The target is a SnoaL-like domain.

Target sequence: MKTRAEELTNPAVQAVVAAMRDGNREAFFAAFAPSAELTDDGHPQPLEQWADREIFQAHGHLDVEREDNNGLELVGPFHSDQWDMKTMWRFRVINGRVQRLDVSAL

Starting binder sequence: NRRGGGRELTPEEKRAVEEVRRFIEKYLKRPELLEALDPNDTDAFRARRAIRQWRGLSPEEKARMIMKIMKFFKDFAPKVERALRRQ

Computed backbone of the complex, before any changes:
């Protein structure tokens, strides 16, 4: 079952998913704290470079099939010009902004 | 190259797909080639991800994904060749 971004539990998580769907770079980064950390398959990545490569240049977006842990964990396929794979997205949100995002290929 | 809706590949396109398939199989048969790169190199872990994914794909999924994987490895192979020459 797919979950639309508008139905996601956590507002910061919802903002990230919607920004990816919309290709909205400004909205995407606005959801993150200034010092937010990102990992990709356990490898630290610079958030801005990662997002530009995977989302805005490669047209990446996430179709959410399930959310867990009060909306802080998402499972679903990630689609882009380079990838088509099931993924897990784990968020840590503090004061309404994403402080850490861990993305894993499943 | 001009048929719509799931179009049939031209003979030229079929040759390109087969060339890429053999290229990808090089890395599947010899995963140590990826060890020539820094294990934390962004493209190195992405190559390992691509290889794992490829092994798990059905024949239909492989046909769909081969062009995406070809594009990645076309850019990746020169990087590996340079690293191997430094060893």
């Amino acid at each position: 079952m797919k979950t639309r971004a508008e139905e996601l539990t956590n507002p910061a998580v919802q903002a990230v998913v919607a920004a990816m769907r919309d290709g909205n770079r400004e909205a995407f980064f606005a959801a993150f704290a200034p010092s937010a950390e990102l990992t990709d398959d356990g490898h630290p990545q610079p958030l801005e470079q990662w997002a530009d490569r995977e989302i805005f240049q490669a047209h990446g977006h996430l179709d959410v099939e399930r959310e867990d842990n009060n909306g802080l964990e998402l499972v679903g396929p990630f689609h882009s010009d380079q990838w088509d794979m099931k993924t897990m997205w784990r968020f840590r949100v503090i004061n309404g902004r994403v402080q850490r995002l861990d993305v894993s290929a499943l | 190259n001009r048929r719509g809706g799931g179009r049939e590949l031209t003979p030229e396109e079929k040759r390109a797909v087969e060339e890429v398939r053999r290229f990808i199989e090089k890395y599947l048969k010899r995963p140590e080639l990826l060890e020539a790169l820094d294990p934390n190199d962004t493209d190195a872990f992405r190559a390992r991800r691509a290889i794992r994914q490829w092994r798990g794909l059905s024949p239909e999924e492989k046909a769909r994904m081969i062009m995406k994987i070809m594009k990645f490895f076309k850019d990746f192979a020169p990087k590996v060749e340079r690293a191997l020459r430094r060893q």

All structures and outcomes here are computed predictions, with nothing measured in a laboratory.

Problem: Should changing the binder's Arg49 to Gln and Gln53 to Asp be avoided?

Solution: Yes, predicted binding drops sharply. In the starting binder's third helix, Arg49 forms salt bridges with the target's Asp40 and Asp41 and lies against its Trp83, Met85 and Ala105, while Gln53 touches Met85. The variant has no reliable pose. Removing a positive charge and adding a negative one probably suits this acidic patch poorly.

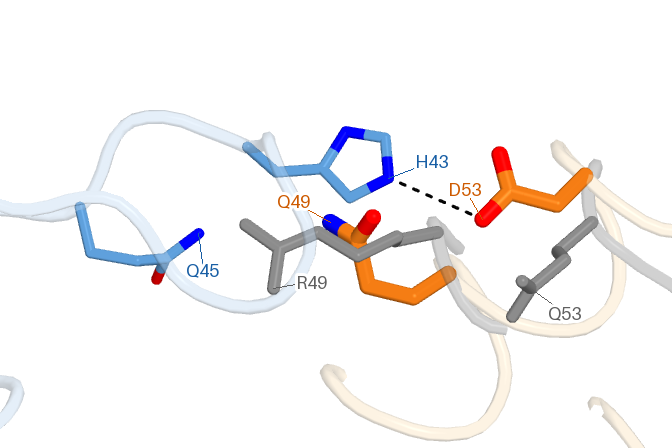
Arg49 to Gln and Gln53 to Asp, with the old binder laid onto the new pose: old side chains gray, new ones orange, and target His43 and Gln45 blue. Here and below, any dashes link polar atoms that lie close in one sampled model; the text follows the consensus of the predictions, so the two can differ.

Problem: Does Arg46 to Tyr leave binding unchanged?

Solution: No, modelled binding goes down. Arg46, also in the third helix, sits near the target's like-charged Arg53, but forms a salt bridge with its Glu54, hydrogen-bonds to Gln82 and rests on Trp83. With tyrosine the binder cannot be placed confidently, suggesting that a rigid ring substitutes poorly for a flexible, charged side chain.

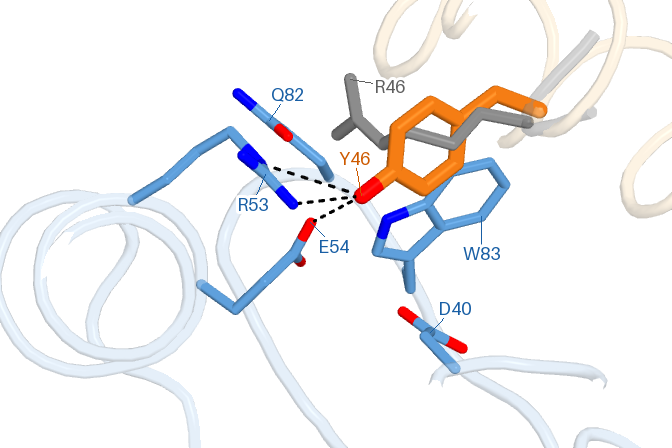
Arg46 to Tyr, with target Arg53, Glu54, Gln82 and Trp83.

Problem: Do Phe45 to Val and Ile66 to Ala leave binding intact?

Solution: Yes, and predicted binding improves greatly, making this the best design so far. Val45, in the third helix, keeps phenylalanine's contacts with target Asp40 and His43 but leaves Gln45. Position 66, in the fourth helix, has no steady target contact either way. The backbones of binder Pro39 and Asn40 gain hydrogen bonds to target His43 and Gln45, while binder Arg64 and Met65 let go of target Asp84. The binder may settle differently with smaller side chains, though neither change can be credited alone.

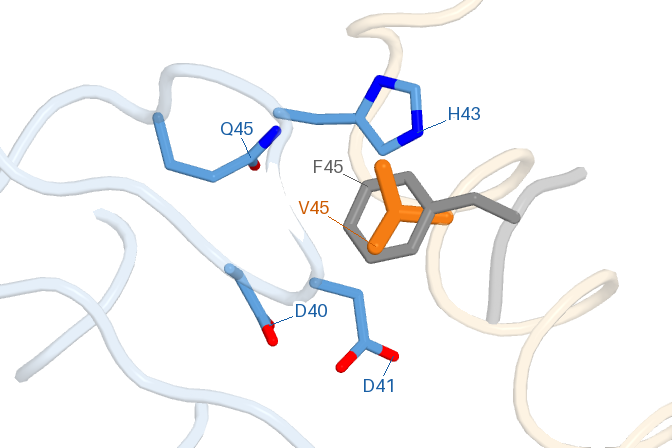
Phe45 to Val, with target Asp40, His43 and Gln45.

Problem: Should Asn40 to Arg be avoided?

Solution: Yes, computed binding falls far below the best design so far. Asn40, in a binder loop, hydrogen-bonds to target His43 and, through its backbone, to target Gln45. Arginine yields no dependable pose, perhaps because this spot needs a short polar group.

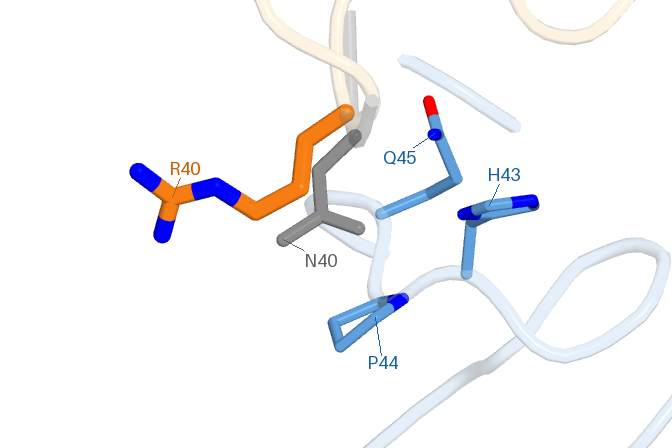
Asn40 to Arg, with target His43, Pro44 and Gln45.

Problem: Do Arg46 to Tyr and Arg52 to His leave binding unchanged?

Solution: No, predicted binding goes down steeply. Tyr46 still reaches target Arg53, Gln82 and Trp83 but lacks the salt bridge to Glu54. Farther along the helix, Arg52 pairs with target Asp41, whereas histidine makes no lasting contact. Losing two charge pairs plausibly explains the drop.

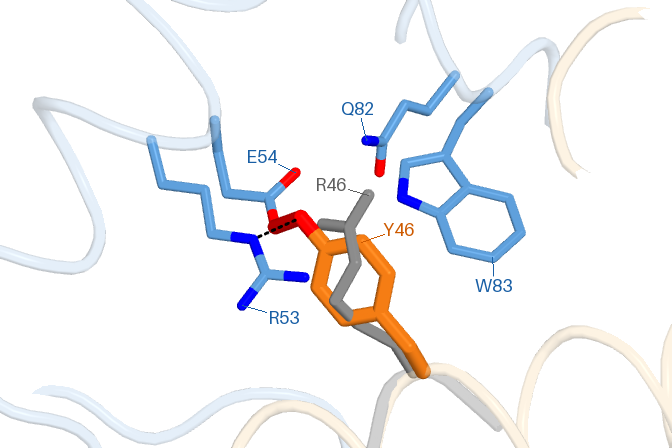
Arg46 to Tyr, with target Arg53, Glu54, Gln82 and Trp83.

Problem: Do Thr42 to Pro and Gln53 to Leu leave binding intact?

Solution: Yes, modelled binding improves, and both changes carry forward. Pro42 gives up threonine's hydrogen bond to target Gln45 but stays against target Arg53. Leu53 trades a hydrogen bond to the target's Leu106 backbone for contact with its Ala105, keeping Met85, and binder Arg52 gains a hydrogen bond to the Ala105 backbone. Leucine may suit these nonpolar neighbours, and proline often fits early in a helix, but their effects are not separated.

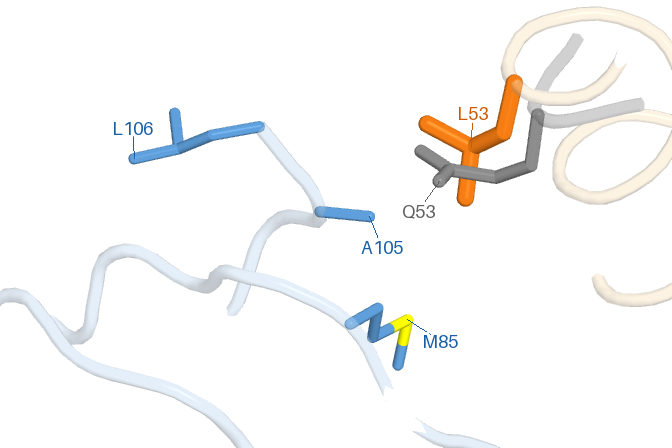
Gln53 to Leu, with target Met85, Ala105 and Leu106.

Problem: Should Pro39 to Asn together with Arg49 to Asn be avoided?

Solution: Yes, expected binding drops heavily. In the best design so far, loop residue Pro39 bonds through its backbone to target His43, and Arg49 bridges target Asp40 and Asp41. The variant finds no convincing placement. The missing charge is a likely cause, although a looser loop could contribute.

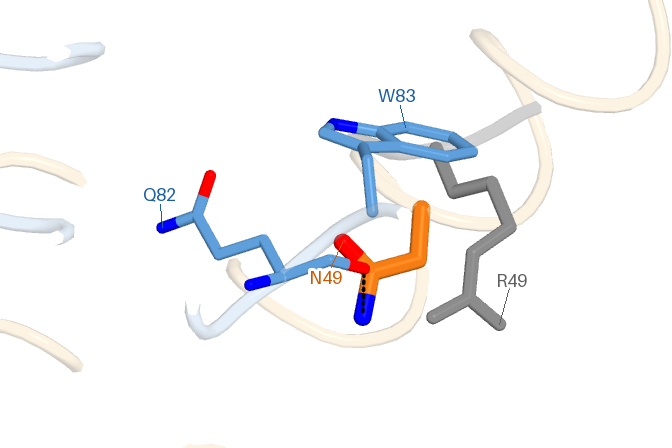
Arg49 to Asn, with the old binder laid onto the new pose, and target Gln82 and Trp83.

Problem: Does Arg49 to Tyr leave binding unchanged?

Solution: No, predicted binding is much weaker. Tyrosine hydrogen-bonds to target Asp40 and the Asp41 backbone and still touches Met85 and Ala105, but loses both salt bridges and the Trp83 contact. Neutral hydrogen bonds apparently cannot replace a positive charge beside two carboxylates.

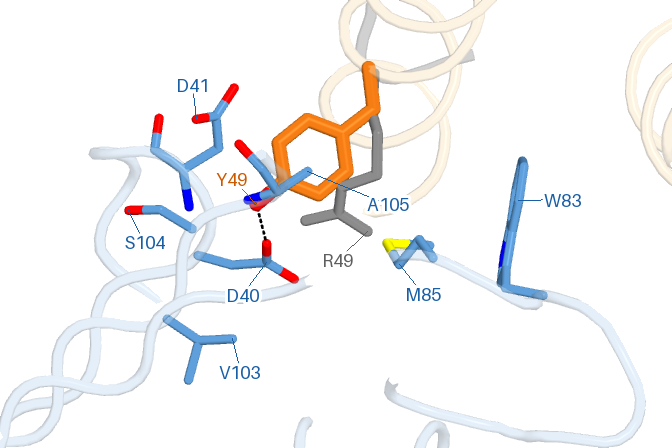
Arg49 to Tyr, with target Asp40, Asp41, Trp83, Met85 and Ala105.

Problem: Do Asn40 to Tyr and Arg49 to Asn leave binding intact?

Solution: No, they severely impair computed binding. They replace both the asparagine that bonds to target His43 and the arginine that pairs with target Asp40 and Asp41. No trustworthy pose emerges, and either change could be responsible.

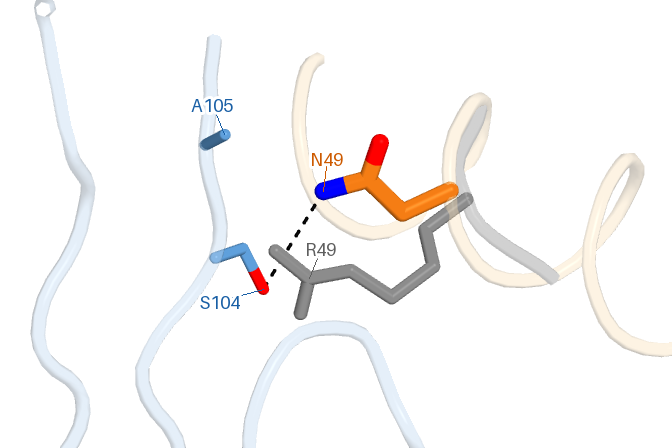
Arg49 to Asn, with the old binder laid onto the new pose, and target Ser104 and Ala105.

Problem: Should Asn40 to Arg with Pro42 to Lys be avoided?

Solution: Yes, predicted binding falls a long way. Arg40 keeps the backbone hydrogen bond to target Gln45 but loses the bond to His43. Lys42 lies against target Arg53, as proline does, which may bring like charges uncomfortably close.

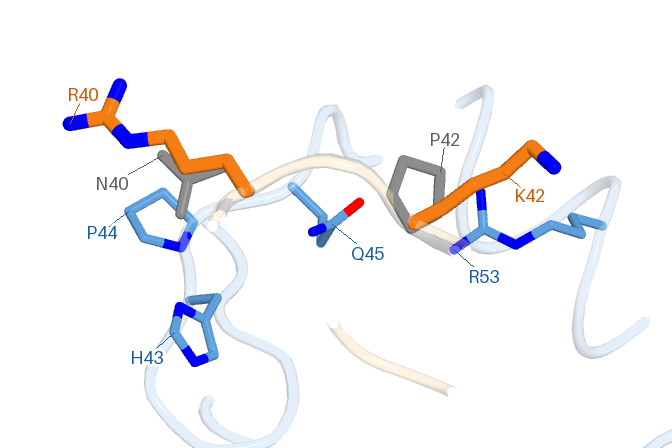
Asn40 to Arg and Pro42 to Lys, with target His43, Gln45 and Arg53.

Problem: Does Arg49 to Ser leave binding unchanged?

Solution: No, modelled binding goes down sharply, and the pose becomes uncertain. Serine is neutral and probably too short to span the target's two aspartates and its Trp83, Met85 and Ala105 as arginine does.

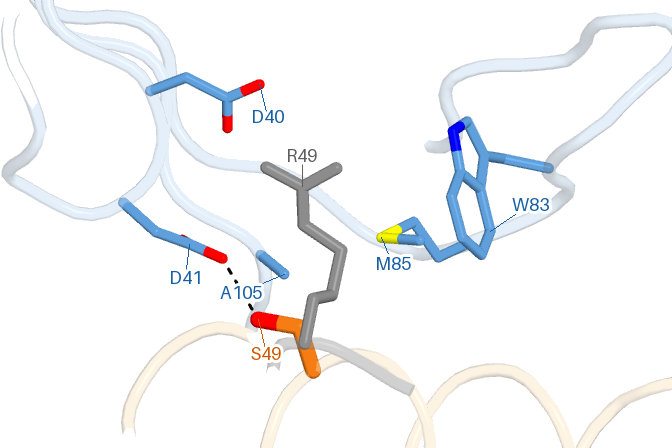
Arg49 to Ser, with target Asp40, Asp41, Trp83, Met85 and Ala105.

Problem: Do Asn40 to Gln and Leu53 to Tyr leave binding intact?

Solution: No, predicted binding suffers badly. Glutamine, just one carbon longer than asparagine, loses the hydrogen bond to target His43, as does the neighbouring binder Pro39. Tyr53 keeps target Met85 and bonds to the Asp84 backbone but leaves Ala105. Either replacement may be too large for its site.

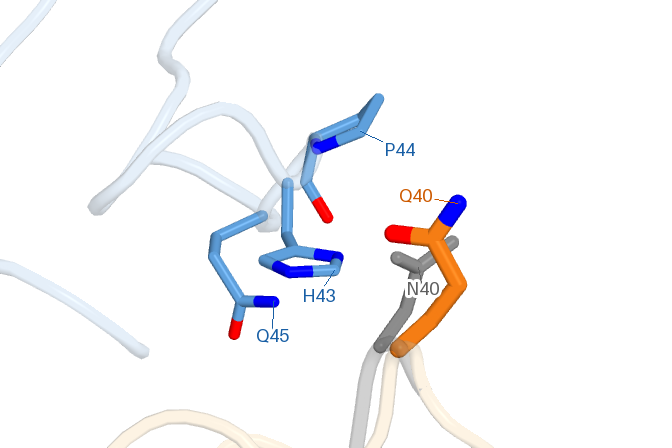
Asn40 to Gln, with target His43, Pro44 and Gln45.

Problem: Should Ile69 to Gln be avoided?

Solution: No, it boosts predicted binding and gives the new best design so far. Ile69, in the fourth helix, only grazes target Gln82. Glutamine hydrogen-bonds to that residue's backbone and rests against target Trp83, so its reach and amide tip probably account for the gain.

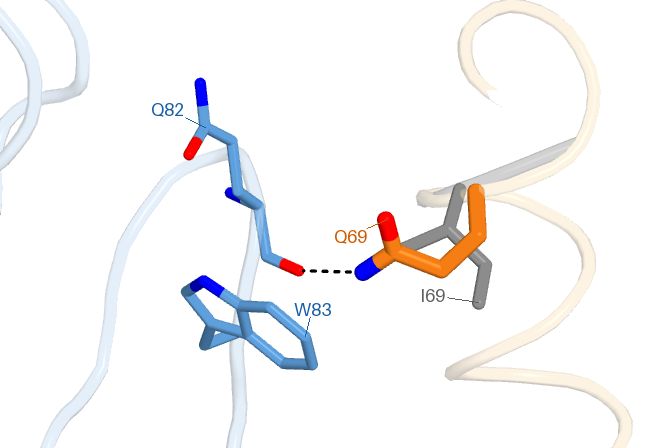
Ile69 to Gln, with target Gln82 and Trp83.

Problem: Do Val45 to Met and Arg46 to Met leave binding unchanged?

Solution: No, computed binding is far lower. Met45 keeps valine's contacts with target Asp40 and His43 and adds Gln45, as the original phenylalanine does. Met46 retains arginine's contact with target Trp83 but not Gln82. Extra bulk at 45 or the loss of a charged tip at 46 could be to blame.

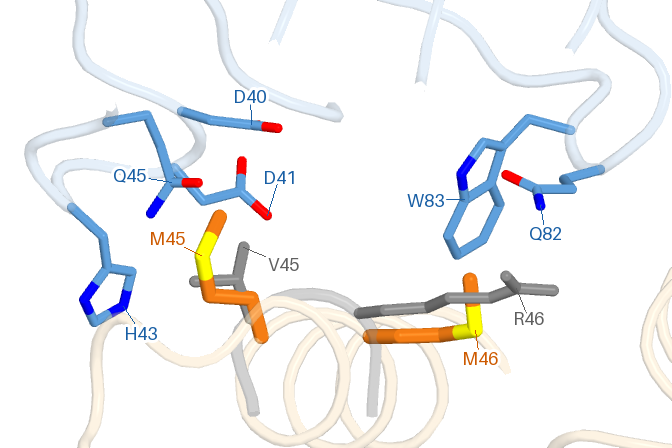
Val45 to Met and Arg46 to Met, with target Asp40, His43, Gln45, Gln82 and Trp83.

Problem: Do Leu53 to Ser and Lys68 to Gln leave binding intact?

Solution: No, they greatly weaken expected binding. Leucine covers target Met85 and Ala105, while serine scarcely reaches Met85. In the fourth helix, Gln68 stays against target Asp81 and Gln82, but lysine's salt bridge to Asp84 becomes a hydrogen bond. Both the lost packing and the lost charge may matter.

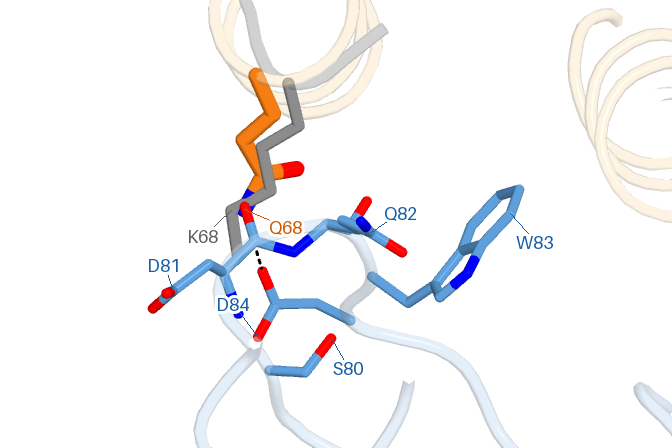
Lys68 to Gln, with target Ser80, Asp81, Gln82 and Asp84.

Problem: Should Asn40 to Tyr with Gln69 to Met be avoided?

Solution: Yes, predicted binding drops steeply. Tyr40 leans on target His43 and Pro44 without asparagine's hydrogen bond to His43. Met69 keeps target Trp83 but loses the bond to the Gln82 backbone. Packing seems a poor substitute for hydrogen bonding at one or both sites.

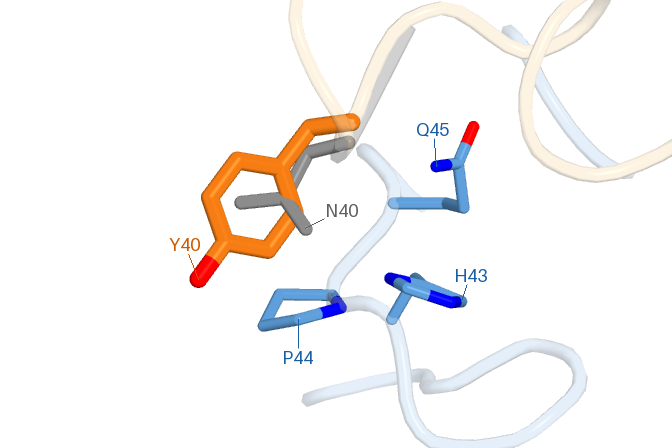
Asn40 to Tyr, with target His43, Pro44 and Gln45.

Problem: Do Val45 to Ile and Arg49 to Lys leave binding unchanged?

Solution: Yes, modelled binding is about the same, and the changes are not carried forward. Lys49 reproduces arginine's salt bridges to target Asp40 and Asp41 and its packing against Trp83, Met85 and Ala105. Ile45 keeps target His43 and exchanges Asp40 for Gln45. This suggests that position 49 needs length and positive charge more than arginine itself.

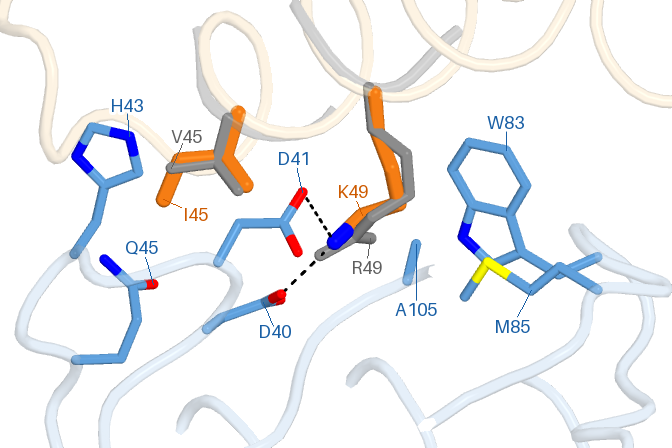
Arg49 to Lys and Val45 to Ile, with target Asp40, Asp41, His43, Gln45 and Trp83.

The best design overall carries Thr42 to Pro, Phe45 to Val, Gln53 to Leu, Ile66 to Ala and Ile69 to Gln. Its modelled interface is confident, and it is predicted to bind far better than the start.

Final binder sequence: NRRGGGRELTPEEKRAVEEVRRFIEKYLKRPELLEALDPNDPDAVRARRAIRLWRGLSPEEKARMAMKQMKFFKDFAPKVERALRRQ

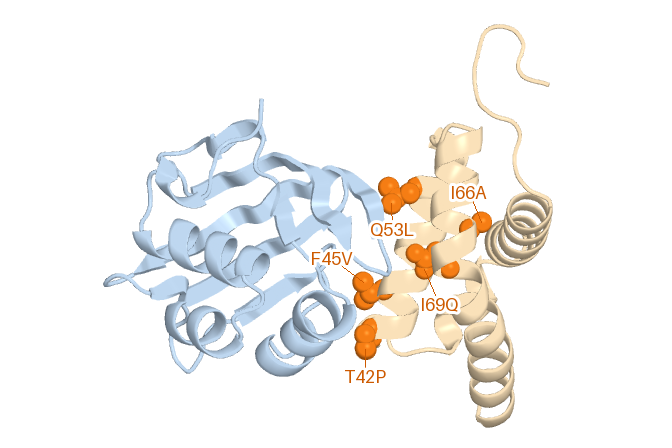
The whole final complex, target pale blue and binder pale orange, with side chains that differ from the start as orange spheres.

Against this target, the predictions favor a long, positive side chain at binder position 49, arginine or apparently lysine, that pairs with target Asp40 and Asp41 while lying across Trp83, Met85 and Ala105. They also favor asparagine at 40 to bond with target His43, arginine at 46 beside target Gln82 and Trp83, and glutamine at 69 to reach the Gln82 backbone.

With support only from paired changes, they favor proline at 42, a compact branched residue at 45, leucine at 53, and positive charges at 52 and 68 facing target Asp41 and Asp84. They disfavor neutral residues at 49, larger ones at 40, tyrosine at 46, and combinations that give up these salt bridges and hydrogen bonds for added bulk.